# Designing a nanobody against EspC

The target is the excreted virulence factor EspC (type VII ESX diderm) from Streptomyces sp. Ag109_O5-10.

Target sequence: MDMSSREIRMPLGEIVAVLQDLNEFVVSLDRLGSRQAAGTADEHTVVKFIADWDVARRLARARHVISVALDAQLSEEDNAEIDALCDQGHFYGTDGATSPSTDQSG

Starting nanobody, numbered sequentially along its chain: QVQLQESGGGLEQPGGSLRLSCATSGVTSGIDTVGWYRQAPGKQRELVATFDDFRPPFYADFVEGRFTISRDNAKNTVYLQMNGLRPEDTAVYYCHARAWLEGSIRARHYWGQGTQVTVSS

Here is the predicted structure of the unmutated complex.
């Protein structure tokens, strides 16, 4: 499949809703970064933002909208090719993994 | 692995009712969409109903308000309540789910083995 020439159609209302969510997150995260540099925010502030602004659910909706559009307009073979072209996801673990990785030789 | 198992099919009279169940099993942490499809002999599989967490349930036009899809997340079970059954509803009914596997950016499609619904005229 030629990725550069393929187009996916999505309802404008869904695009605008997703864009609004993304813009709010980008702007809010930028402001949180500035507050962290100024010493007026910490990791508890970020966790509270994620919970209070329903970030996880709003991101899940954005993924759903894109995924449904791809399913509706691309073959199973094309969708599998897209998945294969993406590196395996790098997912934050629940077992205390840090970013960047911590390492101790010895 | 995600597995879907339908039950609740059978033989009914016109106007009767059946409740189909679809139990999910295996290692599934995120189901995006669940639904019911049906396939009558010699016909293509067709959508009956779908349900996700973001929009009201969708029903095919032929359902005409007679069927209701629902989900019990505590039991990992999807239901299709079928009322006002007609001979035209005779088909194998399949449970369907869209879900993500770890490491994949696309949702995968899972199907049950089907449960027969027969409405005698």
């Amino acid at each position: 499949m030629d990725m550069s020439s393929r187009e996916i159609r999505m309802p404008l209302g869904e695009i605008v809703a997703v864009l609004q969510d993304l813009n709010e997150f980008v702007v809010s995260l930028d402001r949180l970064g500035s507050r962290q540099a100024a010493g007026t925010a910490d990791e508890h502030t970020v966790v509270k933002f994620i919970a209070d602004w329903d970030v996880a659910r709003r991101l899940a909706r954005a993924r759903h909208v894109i995924s449904v559009a791809l399913d509706a307009q691309l073959s199973e073979e094309d969708n599998a090719e897209i998945d294969a072209l993406c590196d395996q996801g790098h997912f934050y673990g629940t077992d205390g993994a840090t970013s960047p990785s911590t390492d101790q030789s010895g | 692995q995600v597995q879907l198992q339908e039950s609740g099919g059978g033989l009914e009279q016109p106007g009767g009712s059946l409740r189909l169940s679809c139990a999910t099993s295996g290692v599934t942490s995120g189901i995006d969409t669940v639904g019911w499809y049906r396939q009558a002999p010699g016909k293509q599989r067709e959508l009956v109903a779908t349900f996700d967490d973001f929009r009201p349930p969708f029903y095919a036009d032929f359902v005409e308000g007679r069927f209701t899809i629902s989900r019990d997340n505590a039991k990992n079970t999807v239901y299709l309540q079928m009322n006002g059954l007609r001979p035209e509803d005779t088909a194998v009914y399949y449970c369907h789910a869209r879900a993500w596997l770890e490491g994949s950016i696309r949702a995968r499609h899972y199907w049950g083995q089907g449960t027969q619904v027969t409405v005698s005229s």

Every structure and binding effect described here is a computed prediction, not a measurement.

## Trial 1

Q: In the starting nanobody, Thr33 in CDR1 only grazes the target's His64, and Pro57 in CDR2 makes no steady contact. What do T33I and P57T do?

A: The predicted effect is positive, and this variant becomes the incumbent, the best design so far. Ile33 packs against His64, while Thr57 stays free of the target. The binder's Asp52 gains a hydrogen bond to His64, and its Arg98 engages the target's Ser67 more fully. Isoleucine's larger nonpolar surface may help seat the histidine, though the two substitutions are not tested separately.

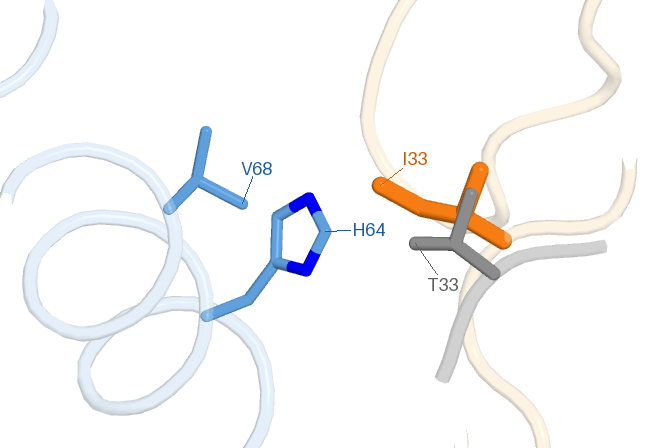
T33I near the target's His64 and Val68, with the old side chain gray, the new one orange and target residues blue. Only one of the repeated predictions is pictured each time, with dashes for its possible hydrogen bonds; the text counts only contacts that most of the models share.

## Trial 2

Q: The binder's Phe54 lies against the target's Arg57, Ala60, Arg61 and His64. In CDR3, Arg98 hydrogen-bonds to Ser67 and forms a salt bridge with Asp71, while Ala107 brushes Ser67. How do F54Y, R98G and A107N fare?

A: They are predicted to be severely damaging, and no reliable complex emerges. Glycine cannot replace any of arginine's side-chain interactions, making R98G a plausible but unproven cause.

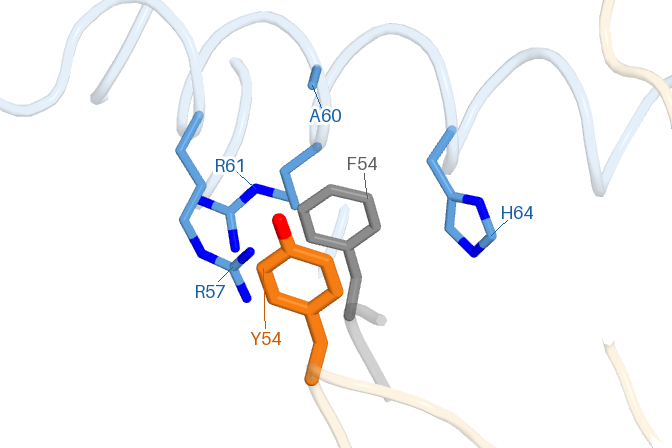
F54Y, overlaid on the earlier pose, with the target's Arg57, Ala60, Arg61 and His64.

## Trial 3

Q: Asp32 in CDR1 packs against and hydrogen-bonds to the target's His64, and Arg106 in CDR3 rests on Asn79 and Asp83. What follows from D32R and R106F?

A: The variant badly underperforms in silico, with no dependable placement on the target. Arg32 would bring positive charge toward a basic stretch of helix, and Phe106 would remove it from an acidic one. Either mismatch could matter.

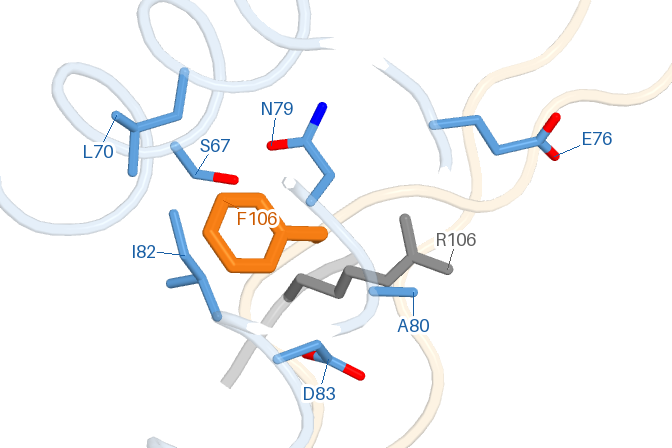
R106F with target residues including Glu76, Asn79 and Asp83.

## Trial 4

Q: The binder's Asp52 hydrogen-bonds to the target's His64, and its Ser104 to Asp83. What is the effect of the conservative pair D52N and S104T?

A: It is predicted to be highly deleterious, leaving the binding mode unresolved. Asparagine keeps aspartate's shape but drops its charge, and threonine adds a methyl group beside the hydroxyl. At least one site seems to need more than a roughly similar side chain.

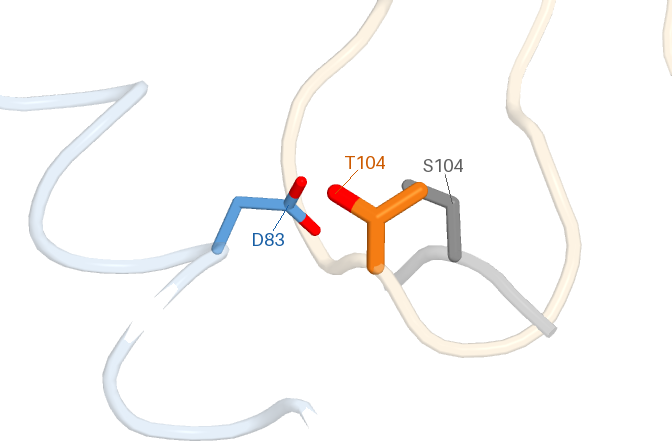
S104T, overlaid on the earlier pose, beside the target's Asp83.

## Trial 5

Q: Arg55 in CDR2 forms a salt bridge with the target's Glu14, and Trp100 in CDR3 lies against Arg63 and Ser67. What happens with R55N and W100D?

A: The predicted effect is strongly negative, and the complex cannot be modelled with confidence. Aspartate might in principle pair with Arg63, but it gives up tryptophan's broad packing surface. That loss and the missing charge at position 55 may both contribute.

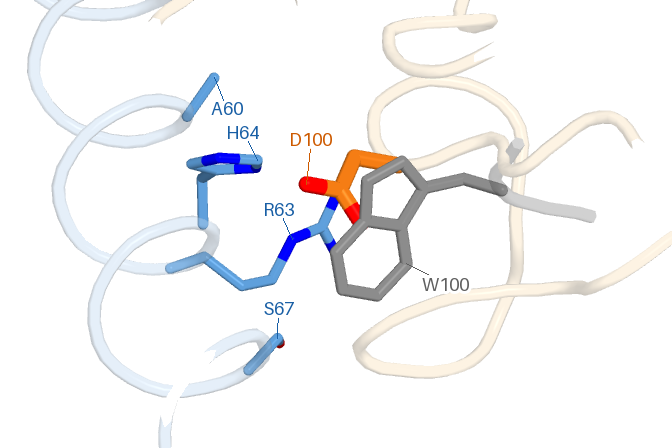
W100D with the target's Ala60, Arg63, His64 and Ser67.

## Trial 6

Q: The binder's Ile33 touches the target's His64, Arg106 rests on Asn79 and Asp83, and Arg108 forms a salt bridge with Asp83. How do I33L, R106Y and R108A compare with the incumbent?

A: They underperform by a wide margin in silico, with no trustworthy pose. Two positive charges vanish from an acidic patch while the branching beside His64 changes, so the cause cannot be pinned to one position.

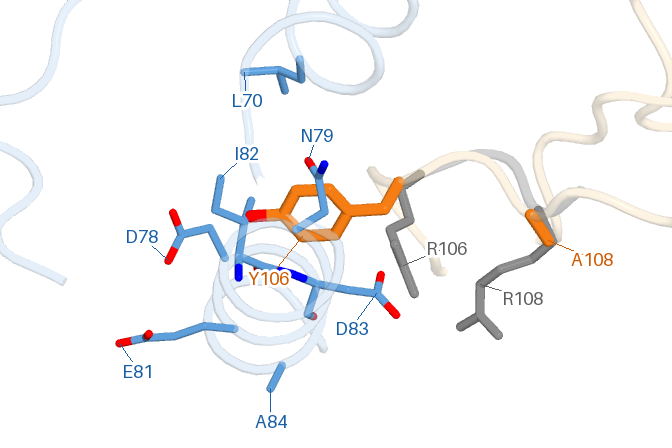
R106Y and R108A, overlaid on the earlier pose, with target residues including Asn79, Ile82 and Asp83.

## Trial 7

Q: The binder's Phe54 covers the target's Arg57, Ala60, Arg61 and His64, Arg55 pairs with Glu14, and Ile105 in CDR3 packs against Ile82, Asp83 and Cys86. What comes of F54Y, R55I and I105M?

A: The combination is predicted to be damaging. Tyr54 keeps the old contacts except Arg57, and Ile55 makes no lasting contact. Met105 packs against Ile82, Leu85 and Cys86, with a backbone hydrogen bond to Asp83. Since methionine still fits this nonpolar patch, the CDR2 losses are the likelier explanation.

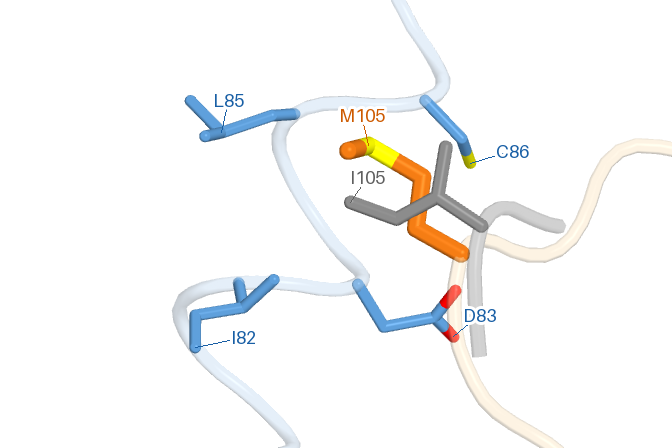
I105M with the target's Ile82, Asp83, Leu85 and Cys86.

## Trial 8

Q: Ser29 and Gly30 in CDR1 have no steady contacts, and Gly103 in CDR3 skims the target's Phe91. What do S29L, G30E and G103N bring?

A: This variant outperforms in silico and becomes the incumbent. Glu30 forms a salt bridge with the target's Arg63. Leu29 remains out of contact, and Asn103 only brushes Asp87 and Phe91. The new charge pair is the most visible explanation, although replacing two glycines could also stiffen the loops.

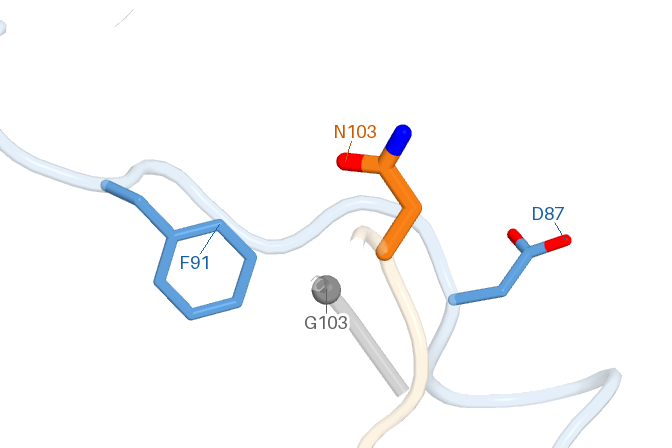
G103N near the target's Asp87 and Phe91.

## Trial 9

Q: The binder's Asn103 lightly touches the target's Asp87 and Phe91, and Ser104 hydrogen-bonds to Asp83. What results from N103Y and S104H?

A: The predicted effect is negative. Tyr103 packs against Phe91, but His104 finds no steady partner. The binder's Ile105 also loses its backbone hydrogen bond to Asp83, although Arg106 gains a salt bridge there. The loop may shift to fit the new rings, at a cost the aromatic contact does not repay.

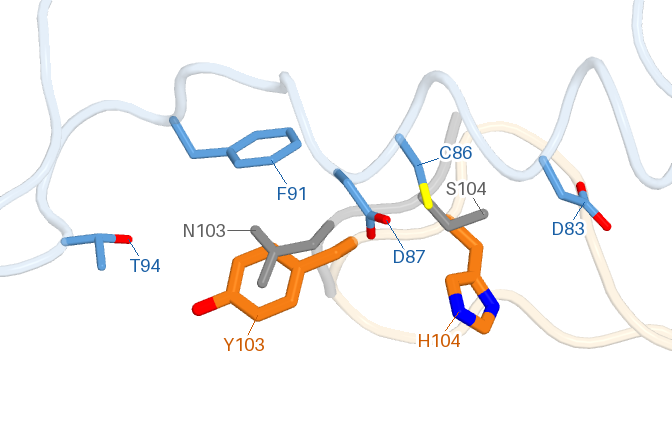
N103Y and S104H with target residues including Asp83, Asp87 and Phe91.

## Trial 10

Q: The binder's Asp52 hydrogen-bonds to the target's His64. What does D52E do on its own?

A: It is predicted to be very deleterious, and no convincing pose is found. Glutamate keeps the charge but adds a methylene group, which suggests that the carboxylate must sit at just the right distance from the histidine.

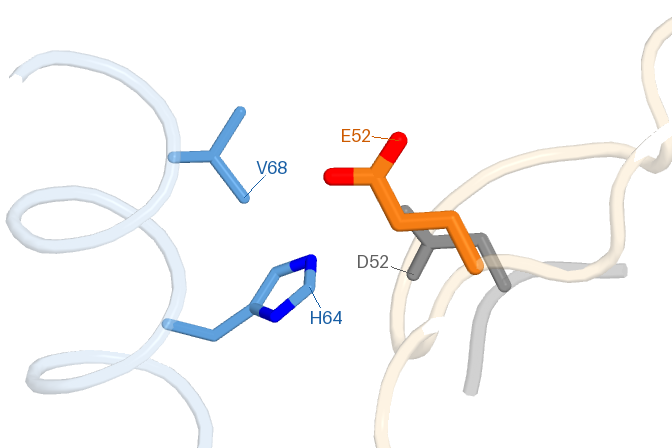
D52E, overlaid on the earlier pose, with the target's His64 and Val68.

## Trial 11

Q: Arg108 in CDR3 forms a salt bridge with the target's Asp83. How does R108F fare?

A: The substitution is predicted to be advantageous and joins the incumbent. Phe108 scarcely reaches Asp83, so its contacts do not explain the gain. An exposed salt bridge can be worth little, because both partners are already well solvated by water.

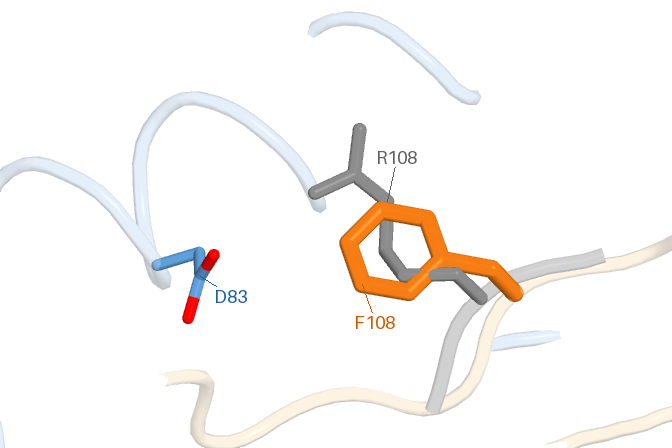
R108F near the target's Asp83.

## Trial 12

Q: The binder's Asp32 and Ile33 both meet the target's His64, the former with a hydrogen bond, and Arg55 pairs with Glu14. What is the effect of D32E, I33F and R55K?

A: The variant falls far behind in silico, and its placement is uncertain. Each residue keeps its charge or nonpolar character but changes size. The larger side chains may crowd His64, and lysine may reach Glu14 less well.

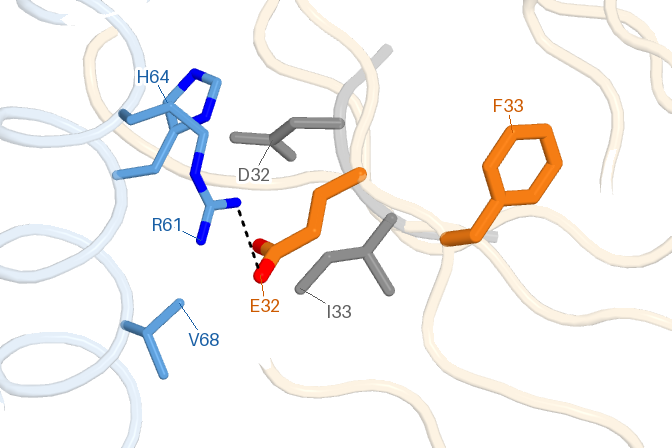
D32E and I33F with the target's Arg61, His64 and Val68.

## Trial 13

Q: The binder's Asp52 touches and hydrogen-bonds to the target's His64, while Arg98 engages Ser67 and Asp71. What happens with D52L and R98Y?

A: The predicted effect is sharply negative, with no credible complex. Leucine's side chain cannot hydrogen-bond, and tyrosine cannot supply the salt bridge, so two central polar anchors are probably lost together.

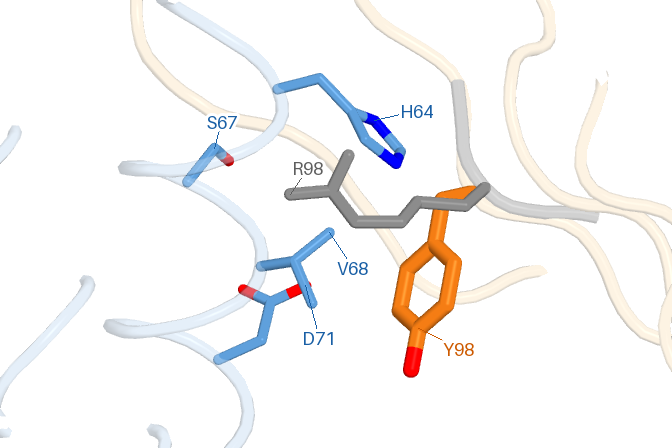
R98Y, overlaid on the earlier pose, with the target's His64, Ser67, Val68 and Asp71.

## Trial 14

Q: The binder's Asp52 holds the target's His64 by packing and a hydrogen bond, while Asn103 just grazes Phe91. What follows from D52Q and N103E?

A: The pair is predicted to be very damaging and yields no settled pose. Glutamine is both longer than aspartate and uncharged, which could spoil the His64 contact, but this trial cannot separate that from the new charge at position 103.

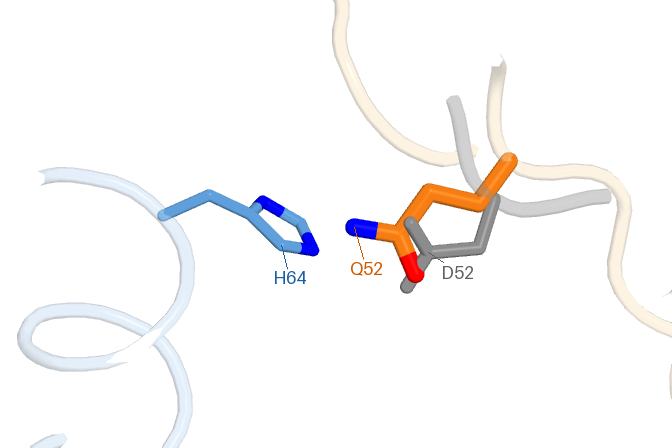
D52Q, overlaid on the earlier pose, beside the target's His64.

## Trial 15

Q: The binder's Asn103 has only its glancing contact with the target's Phe91. What does N103E do alone?

A: It underperforms heavily in silico, again without a reliable pose, so the previous result need not be due to D52Q. Glycine, asparagine and tyrosine all allow a modelled complex here, which points to charge. Glutamate may be repelled by the target's nearby Asp83 and Asp87.

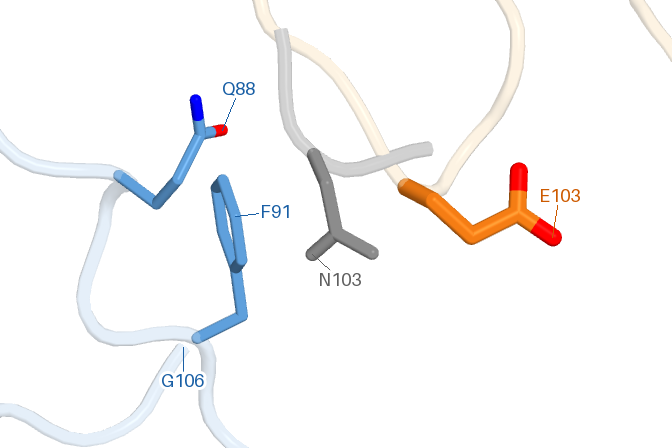
N103E, overlaid on the earlier pose, with target residues including Gln88 and Phe91.

## Trial 16

Q: In the incumbent, Arg106 rests on the target's Asn79 and Asp83 and also forms a salt bridge with Glu76. How does R106V compare?

A: The predicted effect is large and negative. Val106 still packs against Asn79 and Asp83, but the salt bridge is gone. This patch appears to need a long, positive side chain, consistent with the poor showing of the variants carrying phenylalanine or tyrosine here.

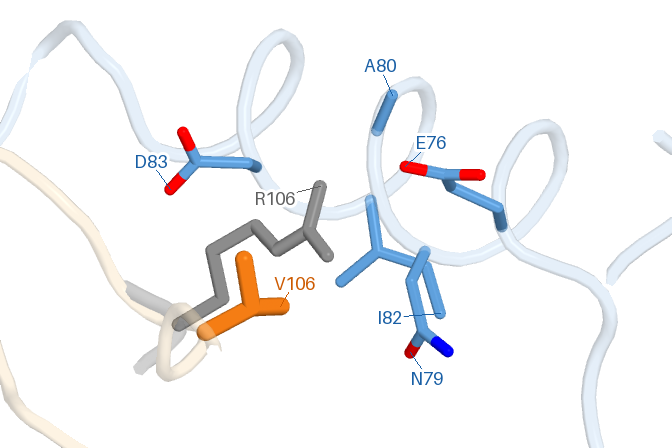
R106V with target residues including Glu76, Asn79 and Asp83.

## Trial 17

Q: The binder's Ile33 packs against the target's His64. What comes of I33S?

A: It is predicted to be strongly deleterious, and the nanobody has no well-defined position on the target. Serine probably leaves a gap beside the histidine. Only threonine and isoleucine support a modelled complex here, hinting that branching next to the backbone matters, though leucine and phenylalanine appear only alongside other substitutions.

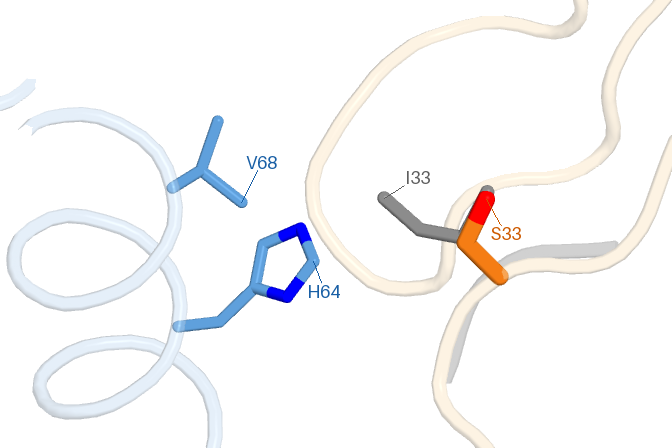
I33S, overlaid on the earlier pose, with the target's His64 and Val68.

## Trial 18

Q: The binder's Ser104 hydrogen-bonds to the target's Asp83. Ile105 does so through its backbone and packs against Ile82, Asp83 and Cys86. What do S104H and I105L do?

A: They are predicted to be beneficial, and the variant becomes the incumbent. His104 both hydrogen-bonds to and packs against Asp83. Leu105 keeps the backbone hydrogen bond and rests on Ile82 and Cys86. The same histidine finds no partner in trial 9, so its fit seems to depend on the surrounding loop, and neither substitution can take sole credit.

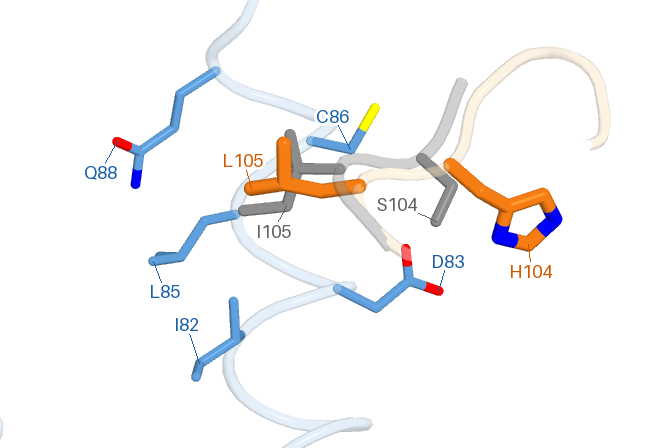
S104H and I105L with target residues including Ile82, Asp83 and Cys86.

## The final design and what the predictions favor

The best design overall comes from trial 18 and carries S29L, G30E, T33I, P57T, G103N, S104H, I105L and R108F. It far outperforms the starting nanobody in silico, and its interface is predicted with confidence.

Final sequence: QVQLQESGGGLEQPGGSLRLSCATSGVTLEIDIVGWYRQAPGKQRELVATFDDFRPTFYADFVEGRFTISRDNAKNTVYLQMNGLRPEDTAVYYCHARAWLENHLRAFHYWGQGTQVTVSS

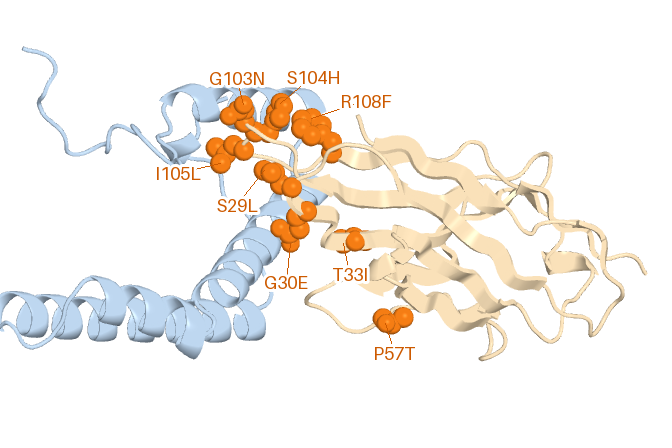
The whole final complex, with the target pale blue, the binder pale orange and the side chains that differ from the start as orange spheres.

The predictions favor a closely fitted cradle for the target's His64, made of the binder's Asp32, Ile33, Asp52 and Phe54. That means short acidic side chains at 32 and 52, a branched nonpolar one at 33 and an aromatic ring at 54, with Trp100 covering the target's neighboring Arg63 and Ser67.

Around this core, they favor complementary charges: the binder's Glu30, Arg55, Arg98 and Arg106 pair with the target's Arg63, Glu14, Asp71 and Glu76, respectively. The binder's His109 adds a hydrogen bond to Asp71. At the CDR3 tip, the preferred arrangement is a hydrogen-bonding side chain at 104 for the target's Asp83 and an aliphatic one at 105 for Ile82 and Cys86. Position 108 needs no positive charge.

Most of these preferences rest on modelled contacts and grouped substitutions. The clearest warnings come from single substitutions, where the predictions disfavor lengthening the binder's Asp52, shrinking Ile33 to serine, placing an acid at 103 and trading Arg106 for a short, uncharged residue.